Engineer: The target is the sulfur relay protein TusB/DsrH from Paraglaciecola: MILHKISTSPFTHLALQHCLQRIDEIDALLLTQDAVYAVMHQTLNSKLAELDSVFVLKEDAEARGVHVKSNHIQLISYAEFVDLSLEYEKVMSW

The starting binder is a nanobody, numbered sequentially rather than by an antibody scheme: EVQLVESGGGVVQPGGSLRLSCAASGFAIGDARMYWYRQAAGIERELIASIYPSGVTLYVDSVKGRFTISRDNSENTMYLQMNSLRAEDTGLYYCTARIFDPSPERKKSTNYWGQGTLVTVSS

Predicted structure:
């Protein structure tokens, strides 16, 4: 099980799209920095709903004025991210 | 045979407290990802709390600070302590388990659901 971390916007970069092509159902996805804008992306948002574990870094969403309303996406703090990372074999940055 | 049985639901006044229990059998709850979901009438069920094998807990903002998920591995039981209850907390509460199959051939998890326990918050 891998925690996939994305930090670039899906509107300007392909990192999230490439990650979603390779991610296993049992893996987790963490959206940080500009990647938090993915919750506003029409096509990719529906793909996020297919994953079991999708997280958004709360501090990064707040800094960008992004409001997450989806039930399948969970806001987490930096401290929660650090704790959660211990549940996975590795963290993979894209 | 995996089974999950919720209990502890009931009628309570606003501001009151309830403690839900989820008795598990067929697996060790300390090895599974455990969740509480709730469903109000006419609405999709929502995840409200999680506890991971390591003991890490996560909550949605609407319950953070009011609800506490916990488990007792020796009794194979998960709990949800609900404080400062509000009318919008009314609903059917489900415990769920996600059990991961680590075999390379399977690479999947299986979700198990309890039958639910009803919580009603009204004056």
């Amino acid at each position: 099980m891998i925690l996939h971390k994305i930090s670039t916007s899906p509107f300007t970069h392909l990192a999230l799209q490439h990650c979603l092509q390779r991610i296993d159902e049992i893996d987790a996805l963490l959206l940080t920095q500009d990647a938090v804008y993915a919750v506003m992306h029409q096509t990719l948002n529906s793909k996020l709903a297919e994953l079991d574990s999708v997280f958004v870094l709360k501090e990064d969403a707040e800094a960008r004025g992004v409001h997450v309303k989806s039930n399948h996406i969970q806001l987490i703090s930096y401290a929660e991210f650090v704790d959660l990372s211990l549940e996975y074999e590795k963290v993979m940055s894209w | 045979e995996v089974q999950l049985v919720e209990s502890g639901g009931g009628v309570v006044q606003p501001g009151g407290s309830l403690r839900l229990s989820c008795a598990a059998s067929g697996f060790a709850i300390g090895d599974a990802r455990m969740y509480w979901y709730r469903q109000a009438a006419g609405i999709e069920r929502e995840l409200i709390a999680s506890i991971y094998p390591s003991g890490v807990t996560l909550y949605v903002d609407s319950v953070k600070g009011r609800f506490t998920i916990s488990r007792d591995n020796s009794e194979n039981t998960m709990y949800l302590q609900m404080n400062s209850l509000r009318a919008e907390d009314t609903g059917l509460y489900y415990c769920t388990a996600r059990i991961f199959d680590p075999s390379p051939e399977r690479k999947k998890s299986t979700n198990y659901w309890g039958q639910g326990t009803l919580v009603t918050v009204s004056s």

How does it sit?

Analyst: Every structure and outcome here is computed, with no binding measurements behind it. The binder's CDR2 lies against a helix carrying target D83, L84 and E87, while CDR3 reaches target loop residues M1, D24, I26 and D52. Framework residues D61 and K64 form salt bridges with target K58 and E80.

Engineer: Binder V56 rests against target D83. Is V56H deleterious to binding?

Analyst: Yes, severely so in the prediction. No reliable pose emerges, perhaps because the ring is awkward to fit against the helix. The start remains the current lead.

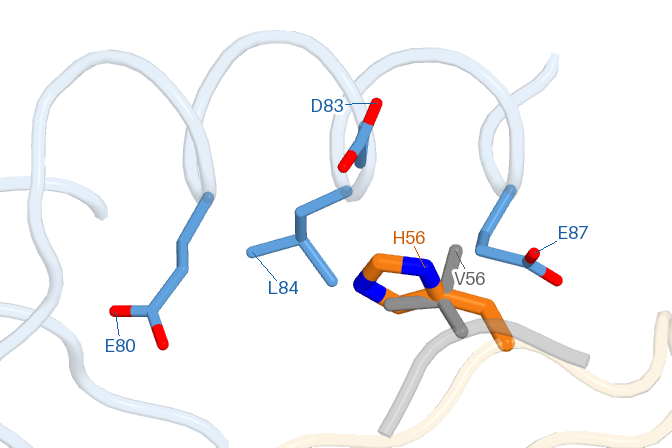
V56H beside target D83, L84 and E87, with the old side chain gray, the new one orange and target residues blue. Dashes in these pictures mark polar contacts in a single prediction; the text follows the consensus of the predictions, so the two can differ.

Engineer: P53 grazes target E87, and K107 forms a salt bridge with target D24. Is P53I with K107R an upgrade?

Analyst: Yes, a predicted upgrade, and it becomes the current lead. The I53 backbone hydrogen-bonds to target E87, plausibly using the amide hydrogen that proline lacks. R107 keeps the bridge and adds packing against target D24 and I26. Either mutation could be responsible.

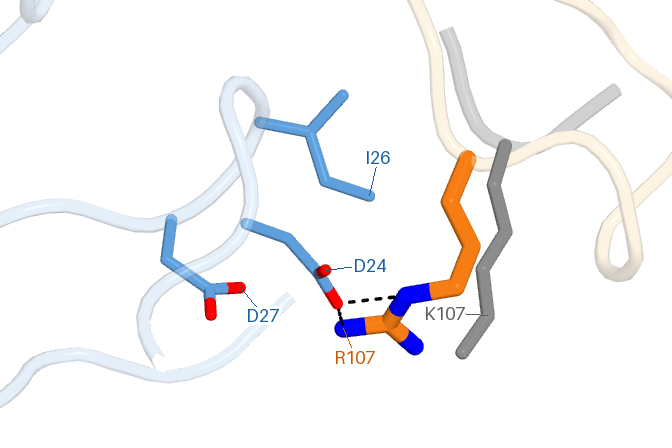
K107R beside target D24, I26 and D27.

Engineer: S54 hydrogen-bonds to target E87, and F100 lies against target M1 and I26. Is S54T with F100L a gain or a loss?

Analyst: Seemingly a wash in the model, so neither is kept. Both preserve the old contacts, which suggests that these similar side chains can do the same jobs.

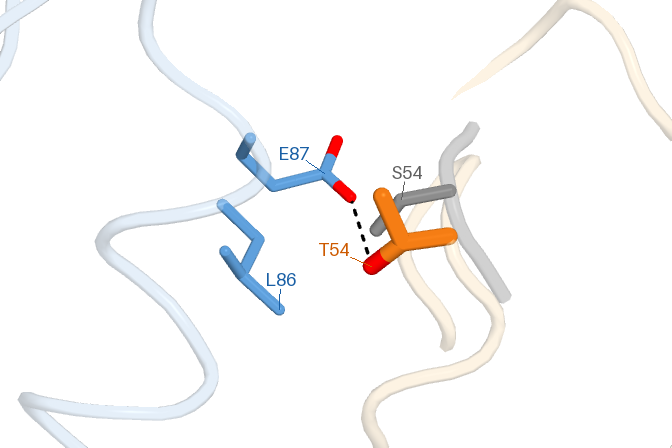
S54T beside target L86 and E87.

Engineer: I53 bonds to target E87, V56 touches target D83, and R107 meets target D24 and I26. Do I53R, V56T and R107K leave binding intact?

Analyst: No, they impair predicted binding, and the current lead stands. R53 only brushes the target, without the backbone bond, while T56 shifts to target E87 and K107 keeps arginine's partners. The lost bond may matter, but no mutation is isolated.

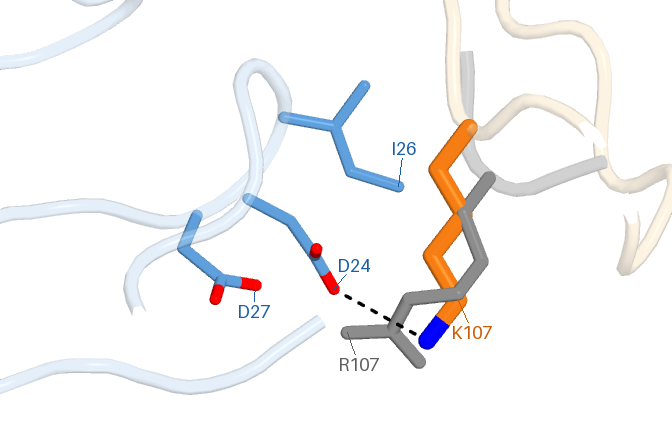
R107K beside target D24, I26 and D27.

Engineer: R98 and R107 pair with target D52 and D24, and S109 skims target E25 and I26. Is combining R98D, R107N and S109L deleterious?

Analyst: Yes, the model finds it highly deleterious and settles on no dependable pose. Removing two positive charges and adding a negative one probably suits these acidic loops poorly.

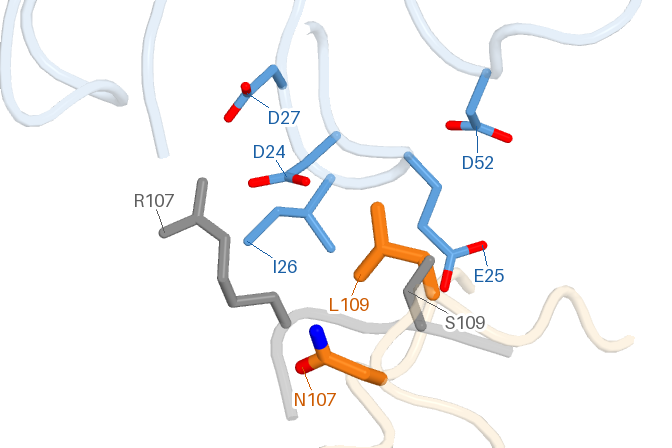
R107N and S109L laid onto the current lead's pose, near target D24, E25, I26 and D52.

Engineer: I53 and V56 still meet target E87 and D83, while P102 has no steady partner. Is I53R with V56T and P102L an upgrade?

Analyst: Yes, a computed upgrade, and all three carry forward. R53 keeps the backbone bond and adds a salt bridge to target E87, T56 bonds to the backbone of target D83, and L102 covers target M1. The first two mutations also appear in the weaker mutant with R107K, so adding L102, retaining R107, or both likely make the difference.

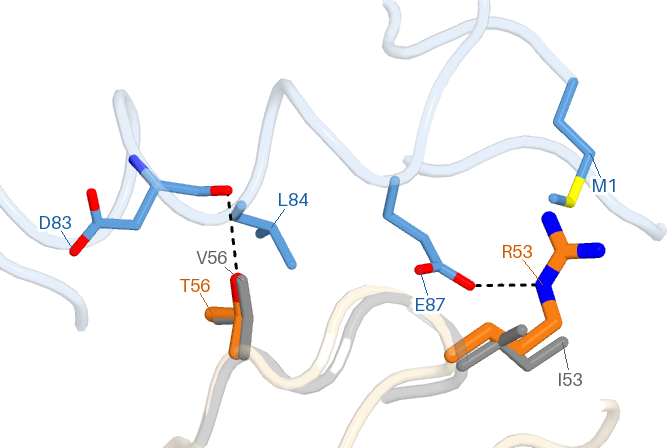
I53R and V56T beside target M1, D83 and E87.

Engineer: T56 now has that hydrogen bond to target D83. Is the reversion T56V a gain or a loss?

Analyst: Neither, by the prediction, so T56 stays. Valine loses the bond but keeps the packing, and binder S54 regains a bond to target E87. A small branched shape may matter more than the hydroxyl.

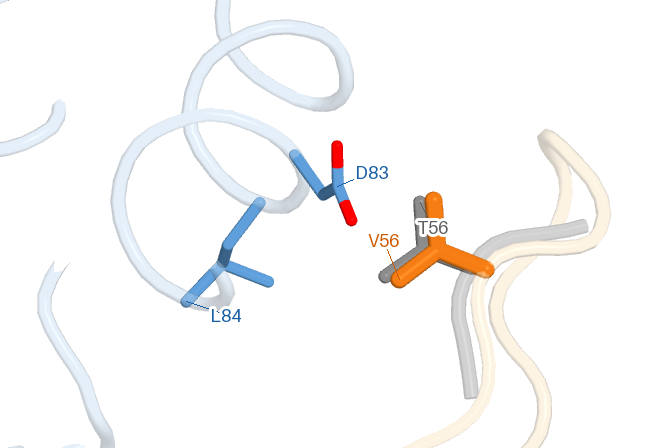
T56V beside target D83 and L84.

Engineer: R107 bridges to target D24 and leans on target I26. Does R107M leave binding intact?

Analyst: No, it impairs modelled binding. Methionine retains the contact with target I26 but cannot form the salt bridge, so the charge appears to count.

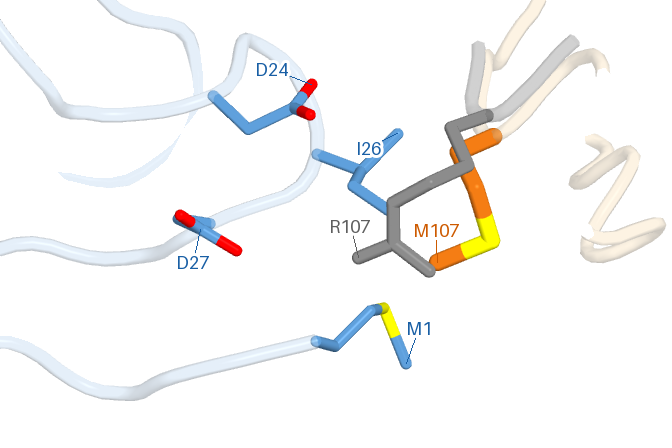
R107M beside target D24 and I26.

Engineer: Y52 sits against target L84 and E87. Is Y52L deleterious?

Analyst: Yes, it is predicted to be. Leucine touches the same residues, but binder R53 loses packing against target E87 and binder T56 loses its hydrogen bond. The broad ring may help seat the whole loop.

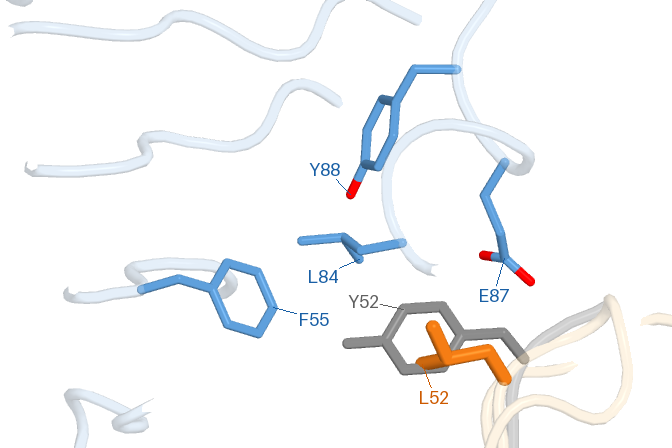
Y52L beside target F55, L84 and E87.

Engineer: Next to that tyrosine, R53 forms its salt bridge with target E87. Is Y52L with R53Y an upgrade?

Analyst: No, a steep predicted downgrade, with no trustworthy pose. It falls further than Y52L alone, suggesting that losing the charge pair compounds the damage.

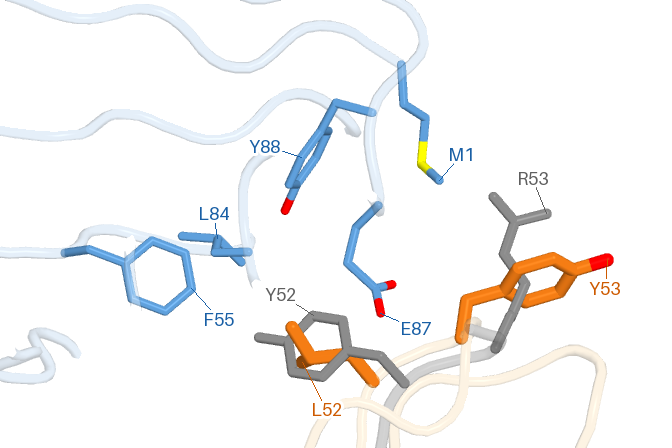
Y52L and R53Y beside target M1, L84 and E87.

Engineer: Y35 in CDR1 scarcely reaches target D52, while R53 and R107 pair with target E87 and D24. Is the Y35A, R53D and R107V mutant a gain or a loss?

Analyst: Seemingly a heavy loss, and the model cannot place it with confidence. Two bridging charges are gone and D53 would probably repel target E87, though each mutation's share is unknown.

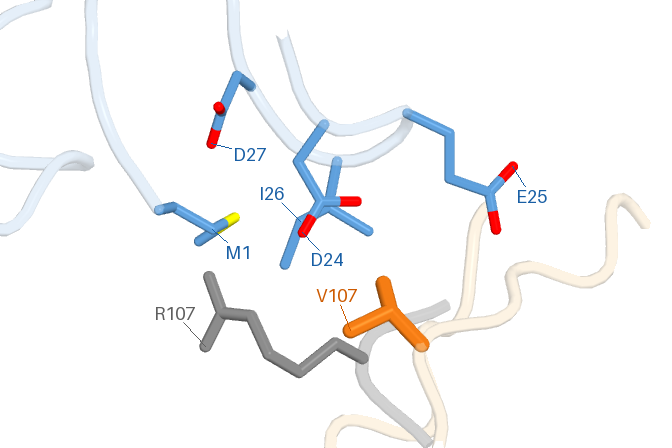
R107V laid onto the current lead's pose, near target D24 and I26.

Engineer: F100 contacts target M1 and I26, R107 pairs with target D24, and N111 grazes target D52. Do F100V, R107K and N111T leave binding intact?

Analyst: No, binding is expected to suffer. V100 and K107 keep those partners, but T111 has no steady contact, and binder T56 and R98 lose bonds to the backbone of target D83 and E25. Other contacts form, leaving the cause unclear.

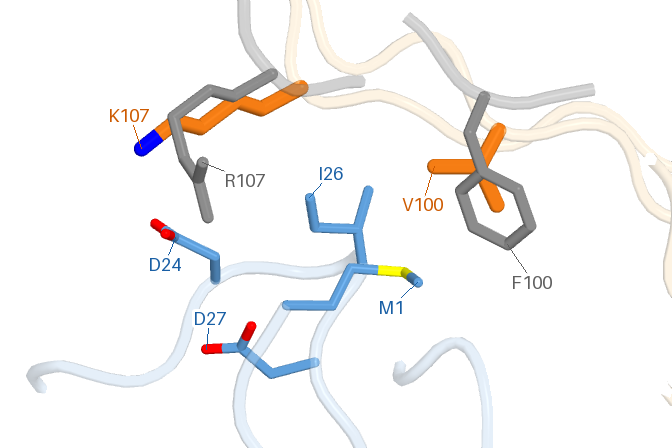
R107K and F100V beside target M1, D24 and I26.

Engineer: The S109 backbone bonds to target E25, and F100 still covers target M1 and I26. Is F100W with S109R deleterious?

Analyst: Yes, strongly, according to the model. W100 trades target M1 for D52, and R109 bridges to that same aspartate, while binder R53 and T56 each lose a hydrogen bond. Extra bulk in CDR3 may disturb the seating of CDR2.

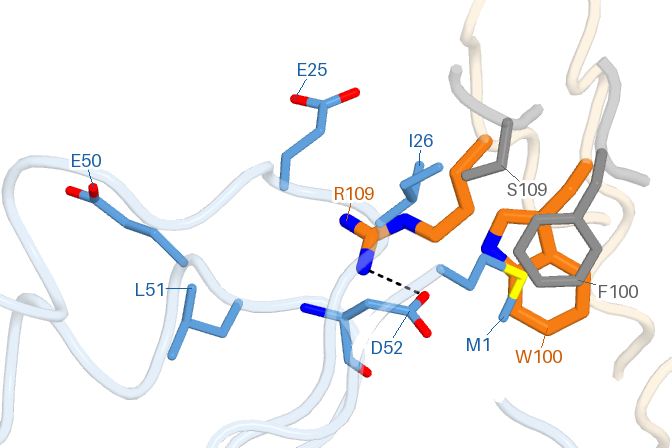
S109R and F100W beside target M1, I26 and D52.

Engineer: In the current lead, R33 of CDR1 hydrogen-bonds to target S53 and Y88 and bridges to target E87. Is R33I an upgrade?

Analyst: Yes, a predicted upgrade, and it carries forward. I33 hardly touches the target, but binder R53 gains packing against target M1 and a bond to the backbone of target E87. Two arginines may have been competing around one glutamate.

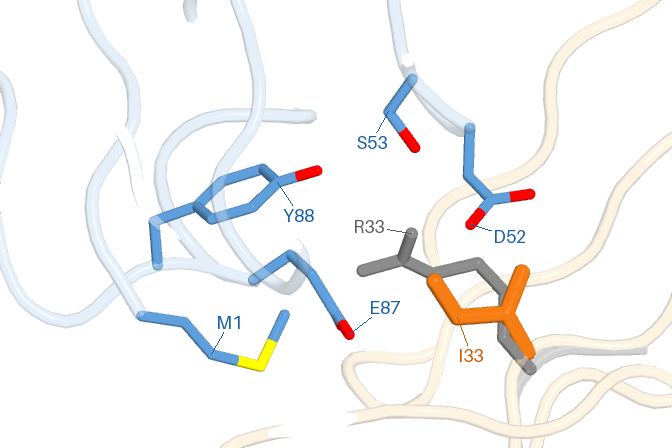
R33I beside target S53, E87 and Y88.

Engineer: T56 still rests on target D83 and bonds to its backbone. Is T56H a gain or a loss?

Analyst: Seemingly a loss in computed binding. Histidine contacts target D83 and L86 without the bond, and binder S54 loses its packing against target L86. Since valine is tolerated, size is the likelier problem.

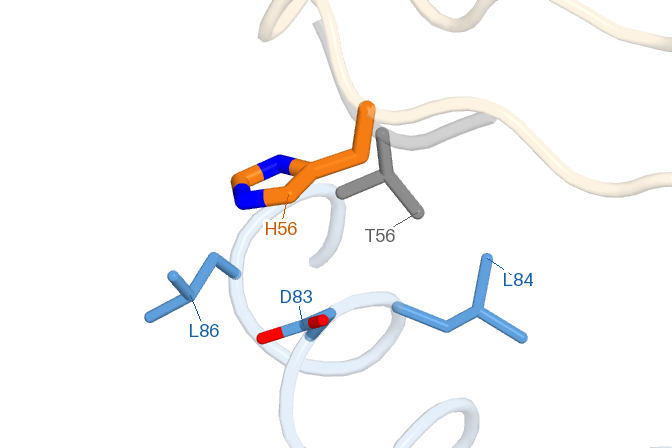
T56H beside target D83, L84 and L86.

Engineer: I33 just brushes target E87. Does I33Y leave binding intact?

Analyst: Yes, predicted binding is essentially untouched, and I33 stays. Tyrosine makes only glancing contacts, and binder R53 and S54 lose some packing. That fits the idea that shedding the charge here matters more than the replacement's shape.

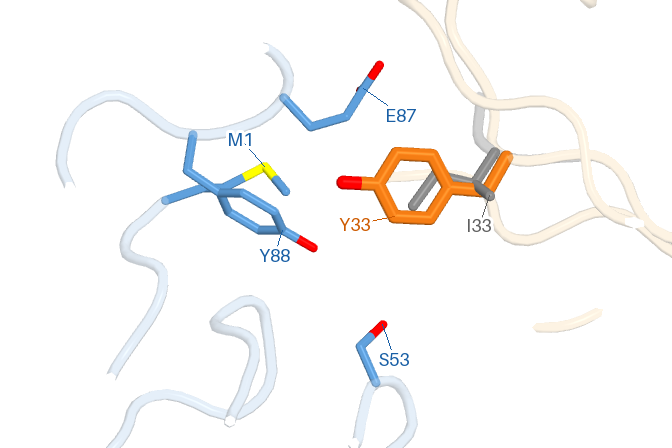
I33Y beside target M1, S53, E87 and Y88.

Engineer: Y52 lies against target L84 and E87, and L102 against target M1. Is Y52H with L102Y deleterious?

Analyst: Yes, the predicted harm is large. H52 trades target E87 for F55, Y102 adds target I26, and binder R53 and S54 each lose a bond to target E87. As with Y52L, CDR2 may be unsettled, though L102Y could contribute.

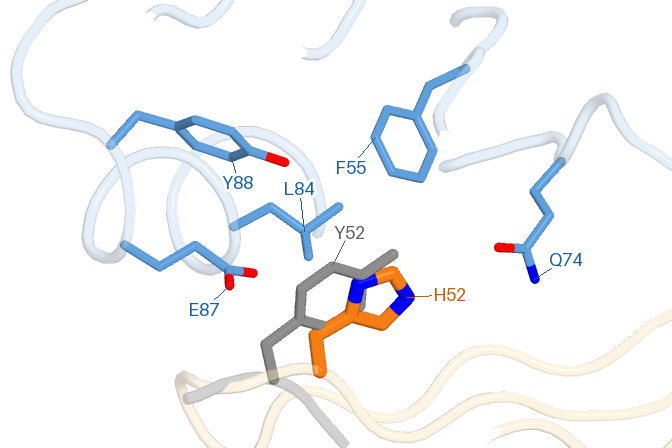
Y52H beside target F55, L84 and E87.

Engineer: R98 bridges to target D52 and bonds to target S53 and the backbone of target E25. Is R98F an upgrade?

Analyst: No, a modelled downgrade. Phenylalanine presses against target I26 and D52, but arginine's polar links vanish, along with hydrogen bonds from binder S109 and N111. Packing apparently cannot replace that network.

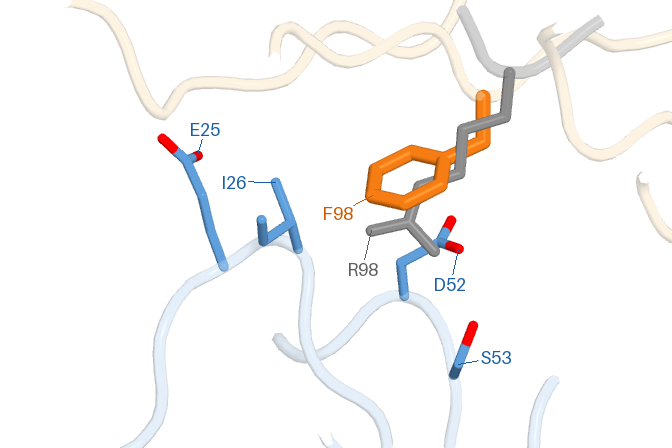
R98F beside target E25, I26, D52 and S53.

Engineer: R107 meets target D24 and I26, while K108 skims target E25 and I26. Is R107K with K108R a gain or a loss?

Analyst: Seemingly neither in the prediction, so the current lead holds. K107 keeps the bridge and packing, and R108 remains peripheral. In this pairing, either positive side chain seems to serve.

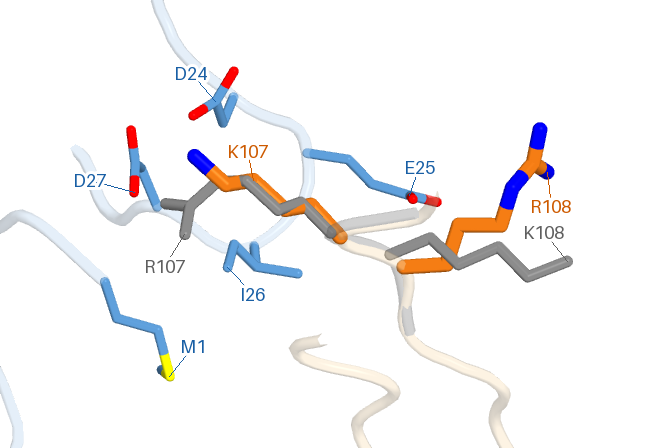
R107K and K108R beside target D24, E25 and I26.

Engineer: Which design is best overall?

Analyst: The one carrying R33I, P53R, V56T, P102L and K107R, which has a confidently modelled interface and is predicted to bind far better than the start: EVQLVESGGGVVQPGGSLRLSCAASGFAIGDAIMYWYRQAAGIERELIASIYRSGTTLYVDSVKGRFTISRDNSENTMYLQMNSLRAEDTGLYYCTARIFDLSPERRKSTNYWGQGTLVTVSS

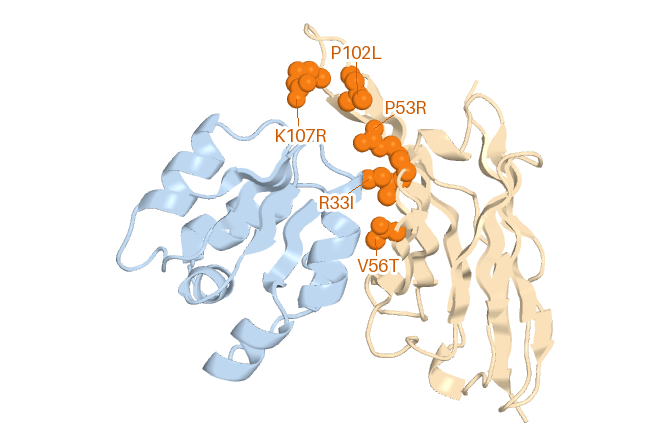
The final complex, with the target pale blue, the binder pale orange and side chains that differ from the start as orange spheres.

Engineer: What does this target want from a binder?

Analyst: The predictions favor positive side chains matched to separate acids: binder R53 to target E87, R98 to target D52, and arginine or perhaps lysine at 107 to target D24. Against the helix, they favor tyrosine at binder position 52 and a small branched residue at 56. Around target M1 and I26, they favor hydrophobic side chains such as binder F100 and L102, although neither position is varied alone. Binder position 33 does better uncharged than as arginine.

They argue against histidine at 56, leucine at 52, and removing the charge at 98 or 107. Less certainly, since the evidence comes from combined mutations, they disfavor histidine at 52, acids at 53 or 98, and added bulk at 100 and 109 together.